Edits to a minibinder for a Streptomyces WXG100 family type VII secretion target

Target sequence: MGNGEFDGLSVENLRAMLANADPDKLTAAGTALGDAGPKILDIGSDLRRHVSRVDWTGEGGSAFREWAHDFALEVMRFGQFTSTVGQHVAQAGQALSETKSAMPESRGPGPRAAHEDPAAQDAERRETEEARHQMERLSSAYRAAQETMTAEQEPQFK

Starting binder: MVEKFEKELYELFEEFKDIISKPDDDDTFFDELEELEKKFKEFWKEYKQDVSDFLNKEFFGDN

Backbone model:
């Protein structure tokens, strides 16, 4: 699905693209990730505290302590990353919910005079334009979440 | 699945805490730490891939 494909699409076409999308699943996942992030941060902080209390001196102890300290810092970085991902996923769910709510329902057949009414035609054009803008906004939110995932580097130890 | 990743992550951290509660200059001890590091790196890769796949599936469906 390219963003340029929204131009020229009817409200019915745009609704079909959203038919299988579930904003509640995205919001629930974002909330779960957001809840997990602080827990992971606390674990990393706790690990760092435990490492600093290890009573092991000498060259082997110093090398272990340095490695373990770095590992705990990477756990804390993962916690921060998880919270950020949770925020983006929740925002994507919110954007999806807003987009689905903004989509008008299919209009039933009406009197022919209503279809030829200039005011009704203008309203339909504005609805279609608004629907396309909502799809563009939704696509932007999705891309932001994906870019956050792609930008984060793997853990680096040593 | 967030529940899967929470479970795997807690298991990794419990393993880490268990290993560091018994520090030693033994090759076995350092082998355990190296394996844990490897598991965490692999977990991080799986996490990123699965979240990305979830977003793609739930946002725009199967295509």
């Amino acid at each position: 699905m390219g963003n340029g494909e929204f131009d020229g699409l009817s409200v019915e076409n745009l609704r079909a693209m959203l038919a299988n999308a579930d904003p509640d699943k995205l919001t629930a996942a974002g909330t779960a990730l957001g809840d997990a992030g602080p827990k992971i941060l606390d674990i990393g902080s706790d690990l760092r505290r435990h490492v600093s209390r290890v009573d092991w001196t000498g060259e082997g102890g110093s090398a272990f302590r340095e490695w373990a300290h770095d590992f705990a810092l990477e756990v804390m970085r993962f916690g921060q990353f998880t919270s950020t991902v949770g925020q983006h996923v929740a925002q994507a769910g919110q954007a999806l919910s807003e987009t689905k709510s903004a989509m008008p329902e299919s209009r039933g057949p009406g009197p022919r005079a209503a279809h030829e009414d200039p005011a009704a035609q203008d309203a339909e054009r504005r609805e279609t334009e608004e629907a396309r803008h909502q799809m563009e906004r939704l696509s932007s939110a999705y891309r932001a979440a994906q870019e956050t995932m792609t930008a984060e580097q793997e853990p680096q130890f040593k | 699945m967030v529940e899967k990743f929470e479970k795997e992550l807690y298991e990794l951290f419990e393993e880490f805490k268990d290993i560091i509660s018994k520090p030693d200059d033994d090759d076995t001890f350092f082998d355990e730490l190296e394996e844990l590091e490897k598991k965490f790196k692999e977990f991080w890769k799986e996490y990123k891939q699965d979240v990305s796949d979830f977003l793609n599936k739930e946002f725009f469906g199967d295509n």

All structures and binding outcomes here are computed predictions, not measurements.

Is F16L/D24F/Y47I expected to be tolerated without loss of affinity? Prediction: No, affinity is lost, and the starting design remains the incumbent, the best so far. Binder Phe16 had rested against target Leu47, Trp67, Ala68 and Phe71, and binder Tyr47 against target Leu33, Phe78 and Phe81, while binder loop residue Asp24 only grazed target Trp56. The candidate cannot be placed reliably on the target, so its contacts are unknown. Shrinking an aromatic side chain on each helix may remove too much support.

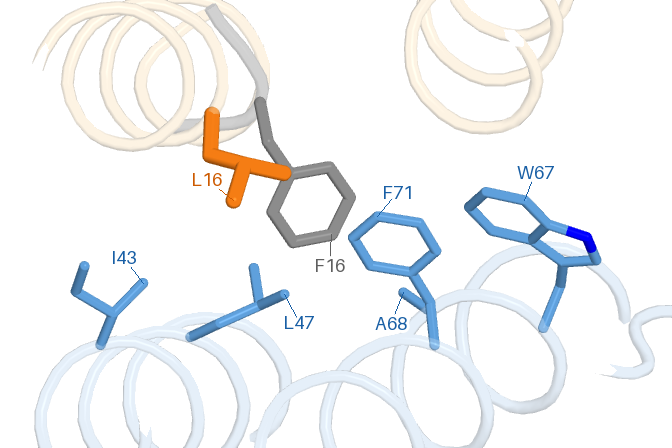
F16L near target Leu47, Trp67 and Phe71, with the old side chain gray, the new one orange and target residues blue. These views use one predicted model apiece and draw its polar contacts as dashes; the description keeps to bonds found in a majority of the models.

Is the K17H/E58V candidate predicted to bind better or worse than the incumbent? Prediction: Worse, and it is set aside. On the binder's first helix, His17 meets target His50, whereas Lys17 lay along target Leu47. On the second, Val58 keeps target Leu26 but loses target Lys25. Giving up an acid beside that lysine could be costly, though either edit may be responsible.

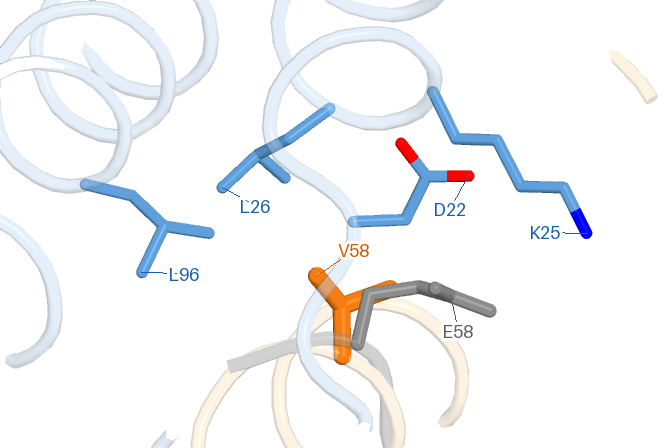
E58V near target Lys25 and Leu26.

Does W44L disrupt the modelled association with the target? Prediction: No, association is essentially unaffected, and the incumbent stays. Binder Trp44, midway along the second helix, spans target Arg77, Phe78, Phe81, Glu152 and Pro155. Leucine retains only Phe78 and Pro155, so the broad ring apparently matters less than its reach suggests.

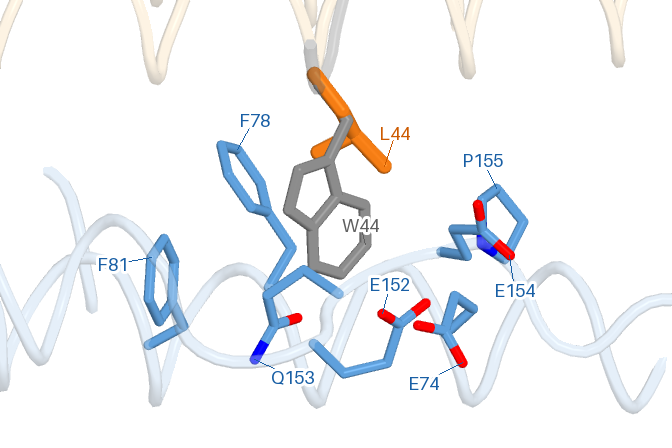
W44L near target Phe78, Phe81 and Pro155.

Would F5M/L9Y be expected to bind less well than the incumbent? Prediction: No, it would bind better, and it becomes the incumbent. On the binder's first helix, Phe5 had no consistent partner, and Met5 just brushes target Leu33. Binder Tyr9 keeps leucine's contact with target Ile40 but not with Phe78. Farther off, binder Glu37 gains a hydrogen bond to target Trp67, and binder Tyr47 reaches target Thr82. The pair may help by adjusting how the helices sit.

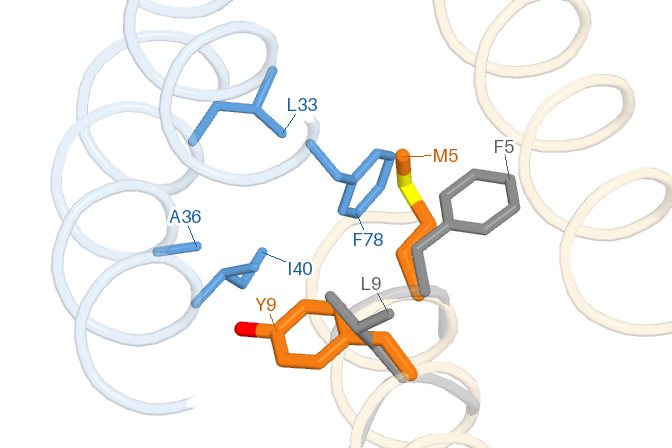
L9Y and F5M near target Leu33, Ile40 and Phe78.

Is F13V/S52D tolerated without a predicted loss of affinity? Prediction: No, the loss is large, and the incumbent stays. Binder Val13 touches target Ile43 and Val75 as phenylalanine did, but with much less bulk. On the second helix, binder Asp52 keeps a hydrogen bond to target Gln146 but loses the backbone one that Ser52 also had. The bond from binder Glu37 to target Trp67 disappears too. An underfilled hydrophobic patch or a poorly accommodated charge could explain the drop.

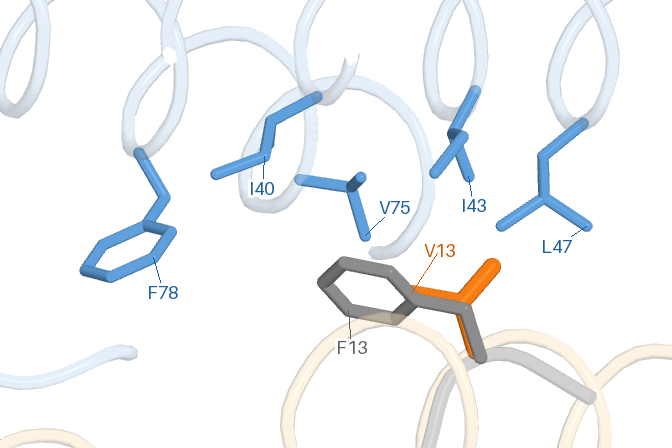
F13V near target Ile43 and Val75.

Does E37I/F40I bind better or worse than the incumbent in the model? Prediction: Far worse, so it is dropped. Binder Ile37 still touches target Trp67 and Phe157 but cannot hydrogen-bond to the tryptophan as glutamate did. A turn along, binder Ile40 keeps target Phe71 and Phe157 while losing phenylalanine's contacts with Glu74, Val75 and Pro155. The lost bond may matter, as may the poor fit of adjacent beta-branched side chains in a helix.

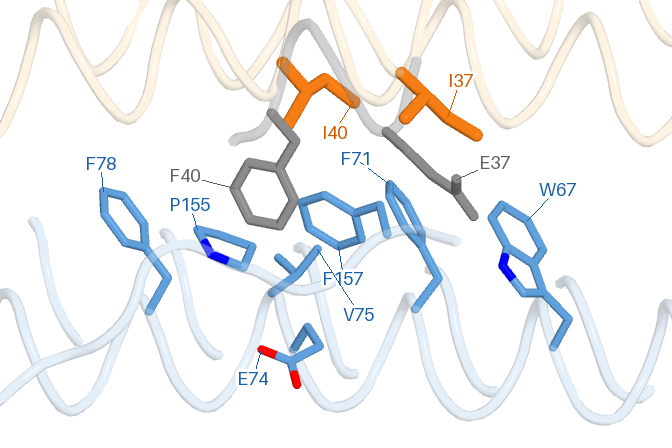
F40I and E37I near target Trp67, Phe71, Pro155 and Phe157.

Is F59L expected to disrupt the binder's association with the target? Prediction: No, it promotes association and is carried forward. Near the end of the second helix, binder Phe59 touched target Leu138 and Tyr142. Leucine keeps Tyr142 and nestles among target Leu26, Ala92 and Leu96, while binder Phe60 takes over Leu138. As the only edit, it earns the credit, probably because a smaller, flexible side chain fits this aliphatic pocket better than a flat ring.

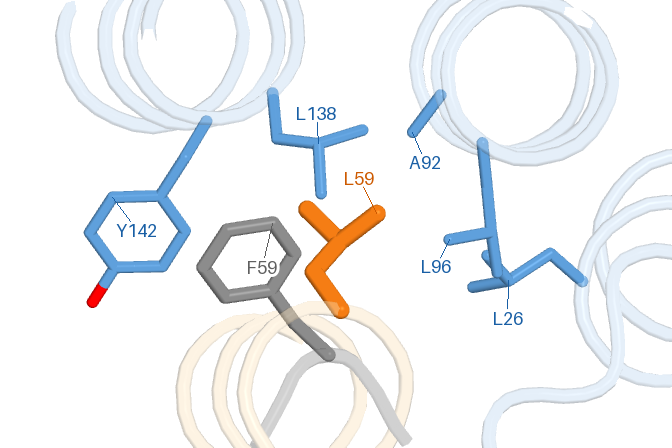
F59L near target Leu26, Ala92, Leu96 and Tyr142.

Would E6L/F13I bind less well than the incumbent in the model? Prediction: No, it would bind better, and it takes over as incumbent. Binder Glu6 only skimmed target Ala32 and Ala36, whereas Leu6 settles against Ala36, a nonpolar surface that should suit it. Binder Ile13 keeps target Ile43 and Val75 and gives up Ile40, which binder Tyr10 now reaches. Neither edit is isolated, but position 13 evidently does not require a ring.

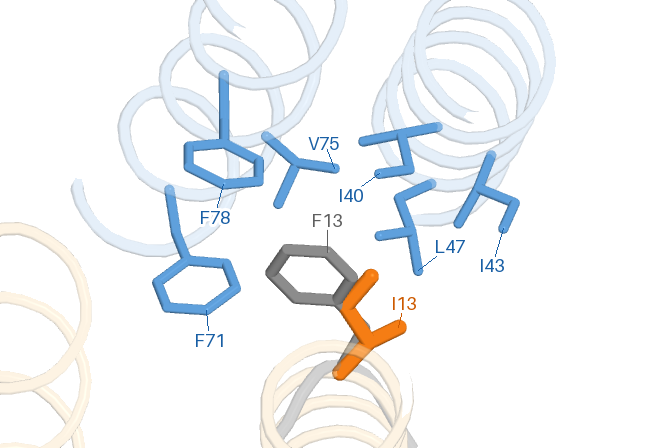
F13I near target Ile40, Ile43 and Val75.

Is Y9F predicted to be tolerated without loss of affinity? Prediction: Yes, affinity is about unchanged, and Tyr9 stays. Binder Tyr9 lies against target Ile40 and Phe78 in the incumbent. Phenylalanine keeps both and adds target Val75, while binder Tyr10 loses target Ile40. The hydroxyl seems dispensable on this hydrophobic surface.

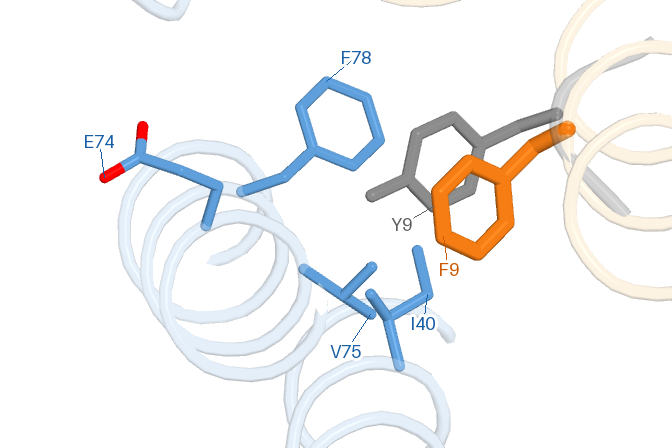
Y9F near target Ile40, Val75 and Phe78.

Is Y9F/D62F expected to bind better or worse than the incumbent? Prediction: Neither, it is about the same and is not kept. Binder Phe9 again adds target Val75 to Ile40 and Phe78. Position 62, in the binder's tail, finds no lasting partner as aspartate or phenylalanine, so the added hydrophobic ring appears to offer nothing.

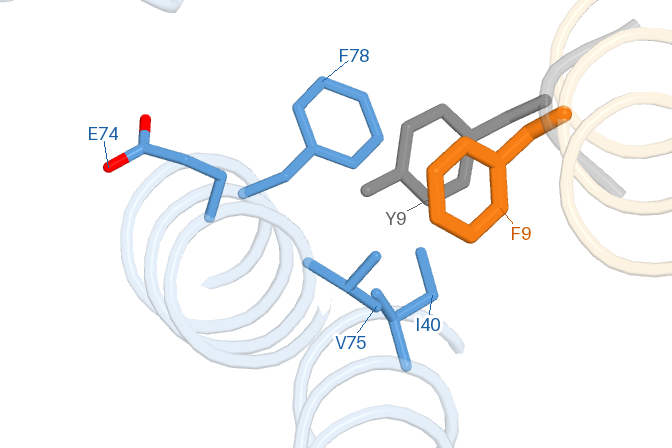
Y9F near target Ile40, Val75 and Phe78.

Does D24L/L33I/F40Y disrupt the computed association? Prediction: No, association is promoted, and this is the new incumbent. In the binder's loop, Leu24 lies against target Phe64, whereas Asp24 touched target Trp56, and binder Ile19 also gains Phe64. Binder Ile33 retains leucine's partners, target Phe64 and Trp67. Binder Tyr40 keeps the ring's contacts with target Phe71, Glu74, Pro155 and Phe157 and adds a hydrogen bond to the Glu74 backbone. Both that bond and the nonpolar cover on Phe64 may contribute.

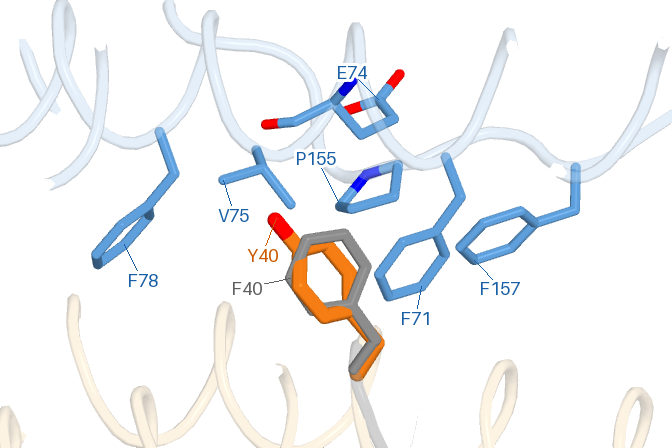
F40Y near target Phe71, Glu74, Pro155 and Phe157.

Would L6Y/I13T be predicted to bind less well than the incumbent? Prediction: Yes, less well, and the incumbent stays. Binder residue 6 leaves target Ala36 for Lys39 and Ile43. Binder Thr13 keeps target Ile43 and adds Leu47, but brings a hydroxyl into hydrophobic surroundings. Binder Val2, Tyr10 and Phe16 lose target Ala29, Ile40 and Ala68 respectively, suggesting that the first helix sits less snugly.

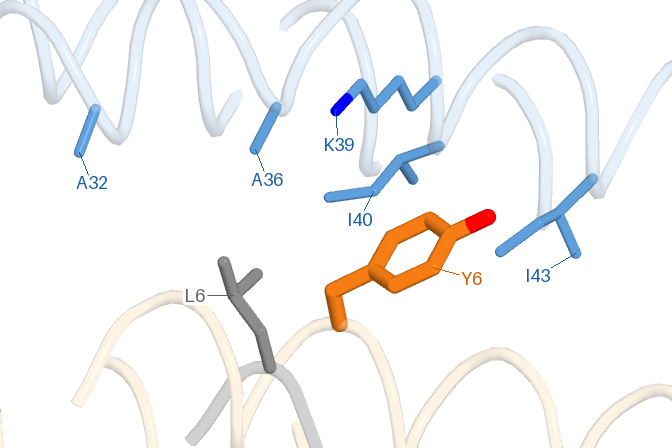
L6Y near target Ala36, Lys39 and Ile43.

Is Y9W/L55F/E58R tolerated without loss of modelled affinity? Prediction: No, affinity falls sharply, and the candidate is dropped. Binder Trp9 adds target Val75 to Ile40 and Phe78, and binder Phe55 adds target Ala92 and Ala145 to Val89 and Tyr142. Binder Arg58 keeps target Leu26 but puts a positive charge near target Lys25, where glutamate had been complementary. Repulsion is a plausible cause, as is crowding by the larger rings, since binder Lys48 also loses its hydrogen bond to the backbone of target Met149.

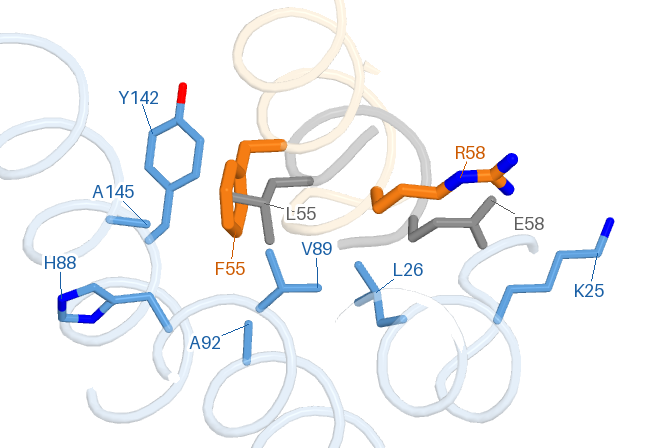
L55F and E58R near target Lys25, Leu26, Val89 and Tyr142.

Is F29L predicted to bind better or worse than the incumbent? Prediction: Neither, it is about the same, so Phe29 stays. Early in the binder's second helix, either side chain touches target Phe64. A nonpolar contact seems sufficient here, with or without a ring.

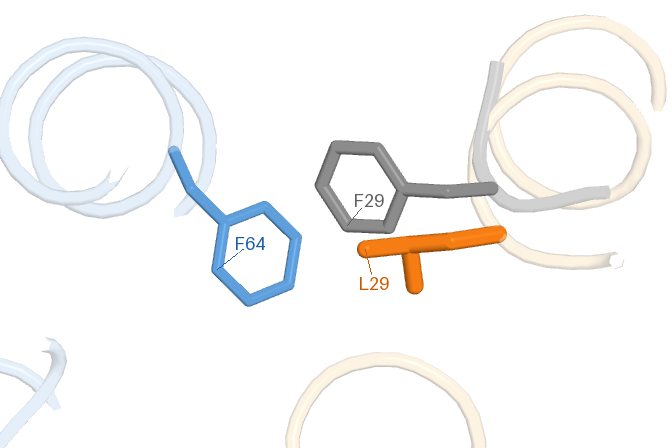
F29L near target Phe64.

Does W44Y disrupt the predicted association? Prediction: No, association is much as before, and Trp44 stays. Binder Tyr44 keeps target Phe78, Phe81, Glu152 and Pro155, loses Arg77 and Glu154, and forms a hydrogen bond to Glu152. As with leucine, the contacts change to little effect, which points to a permissive position.

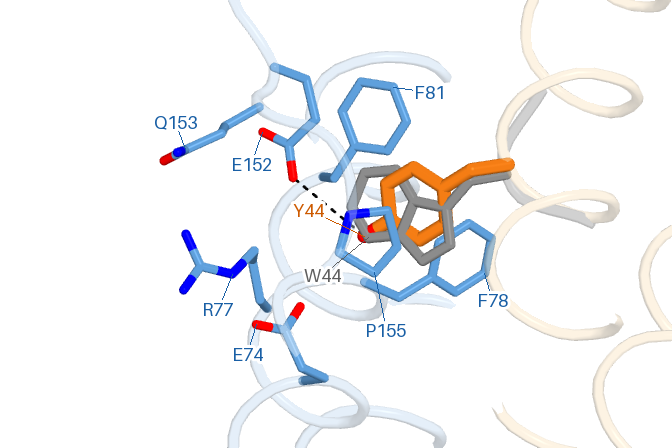
W44Y near target Phe78, Phe81, Glu152 and Pro155.

Would K17E/F54A be expected to bind less well than the incumbent? Prediction: Yes, less well, and it is set aside. Binder residue 17 touches target Leu47 with either charge. Binder Phe54 covered target Leu26 and Ala29, but alanine hardly reaches Leu26, and nearby binder Leu59 loses target Ala92. The lost hydrophobic bulk looks the likelier cause, although the charge reversal is not tested separately.

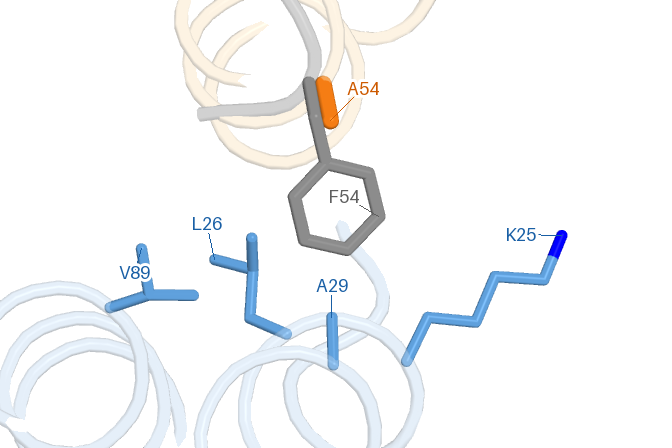
F54A near target Leu26 and Ala29.

Is F43W/W44V expected to be tolerated without loss of affinity? Prediction: Yes, with affinity about unchanged, and the incumbent stays. Binder Trp43 meets target Phe78 as phenylalanine did. Binder Val44 keeps only target Pro155 from tryptophan's broad footprint, and binder Tyr40 loses its hydrogen bond to target Glu74. Position 44 again appears forgiving, though the larger ring beside it could be compensating.

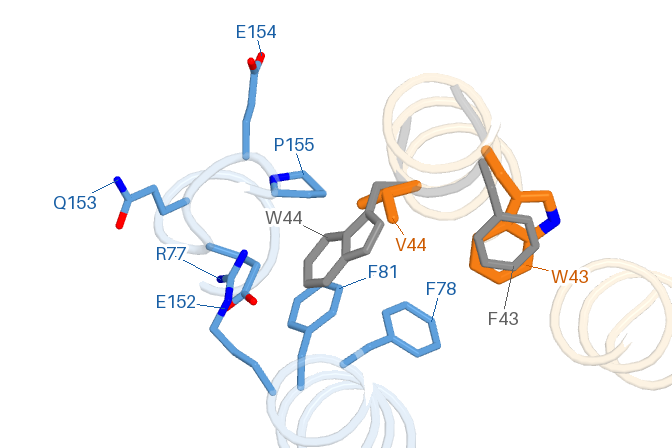
W44V and F43W near target Phe78 and Pro155.

Does D26Y/Y40L bind better or worse than the incumbent in the model? Prediction: Neither, it is about the same and is not adopted. Binder Asp26 had no regular partner, and Tyr26 only brushes target Glu59. Binder Leu40 keeps target Phe71, Pro155 and Phe157 but loses Glu74 and the backbone hydrogen bond. Neither the ring nor that bond seems essential, which cautions against crediting the earlier gain to F40Y alone.

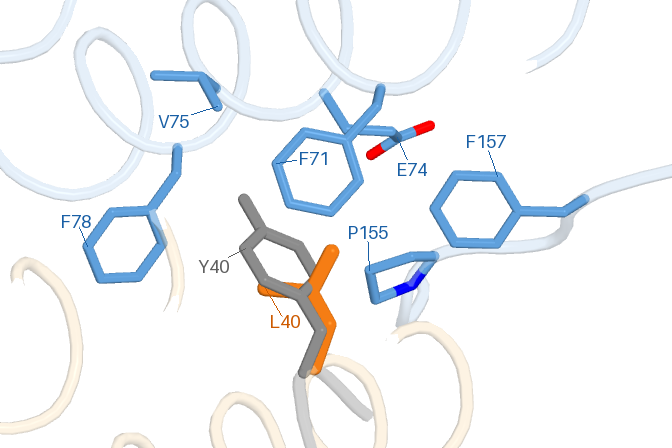
Y40L near target Phe71, Glu74, Pro155 and Phe157.

The best design overall carries F5M/E6L/L9Y/F13I/D24L/L33I/F40Y/F59L. It is predicted to bind far better than the starting binder, with a confidently modelled interface.

Final binder: MVEKMLKEYYELIEEFKDIISKPLDDDTFFDEIEELEKKYKEFWKEYKQDVSDFLNKELFGDN

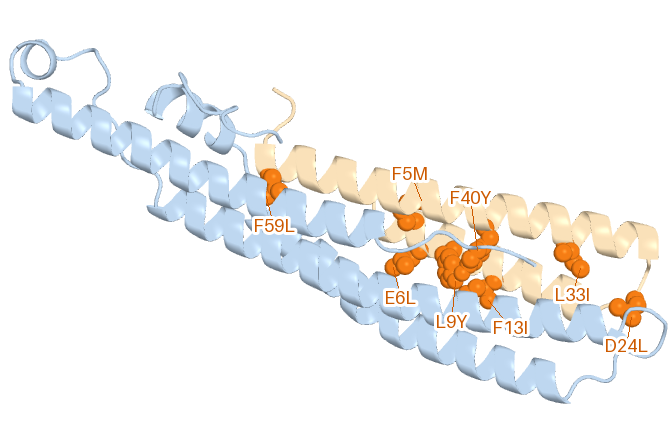
The whole final complex, with the target pale blue, the binder pale orange and side chains that differ from the start as orange spheres.

The predictions favor a long, well-fitted hydrophobic face across both binder helices. The clearest preference is for leucine over phenylalanine at binder position 59, among target Leu26, Ala92, Leu96 and Tyr142. Evidence from combined edits supports Leu6 against target Ala36, Ile13 against target Ile43 and Leu24 against target Phe64, along with retaining the binder's aromatic Phe16, Tyr47 and Phe54. Binder position 9, beside target Ile40 and Phe78, takes tyrosine or phenylalanine. The favored polar contacts join binder Glu37 to target Trp67, binder Lys48 to the backbone of target Met149 and Glu152, and binder Ser52 to target Tyr142 and Gln146, with binder Glu58 beside target Lys25.

Binder positions 29, 40 and 44 accept smaller nonpolar side chains such as leucine at little predicted cost. The predictions disfavor candidates with valine or threonine at binder position 13, aspartate at 52, alanine at 54, isoleucine at both 37 and 40, or valine or arginine at 58, although each appears only alongside other edits. Added bulk and extra contacts alone do not reliably improve predicted binding.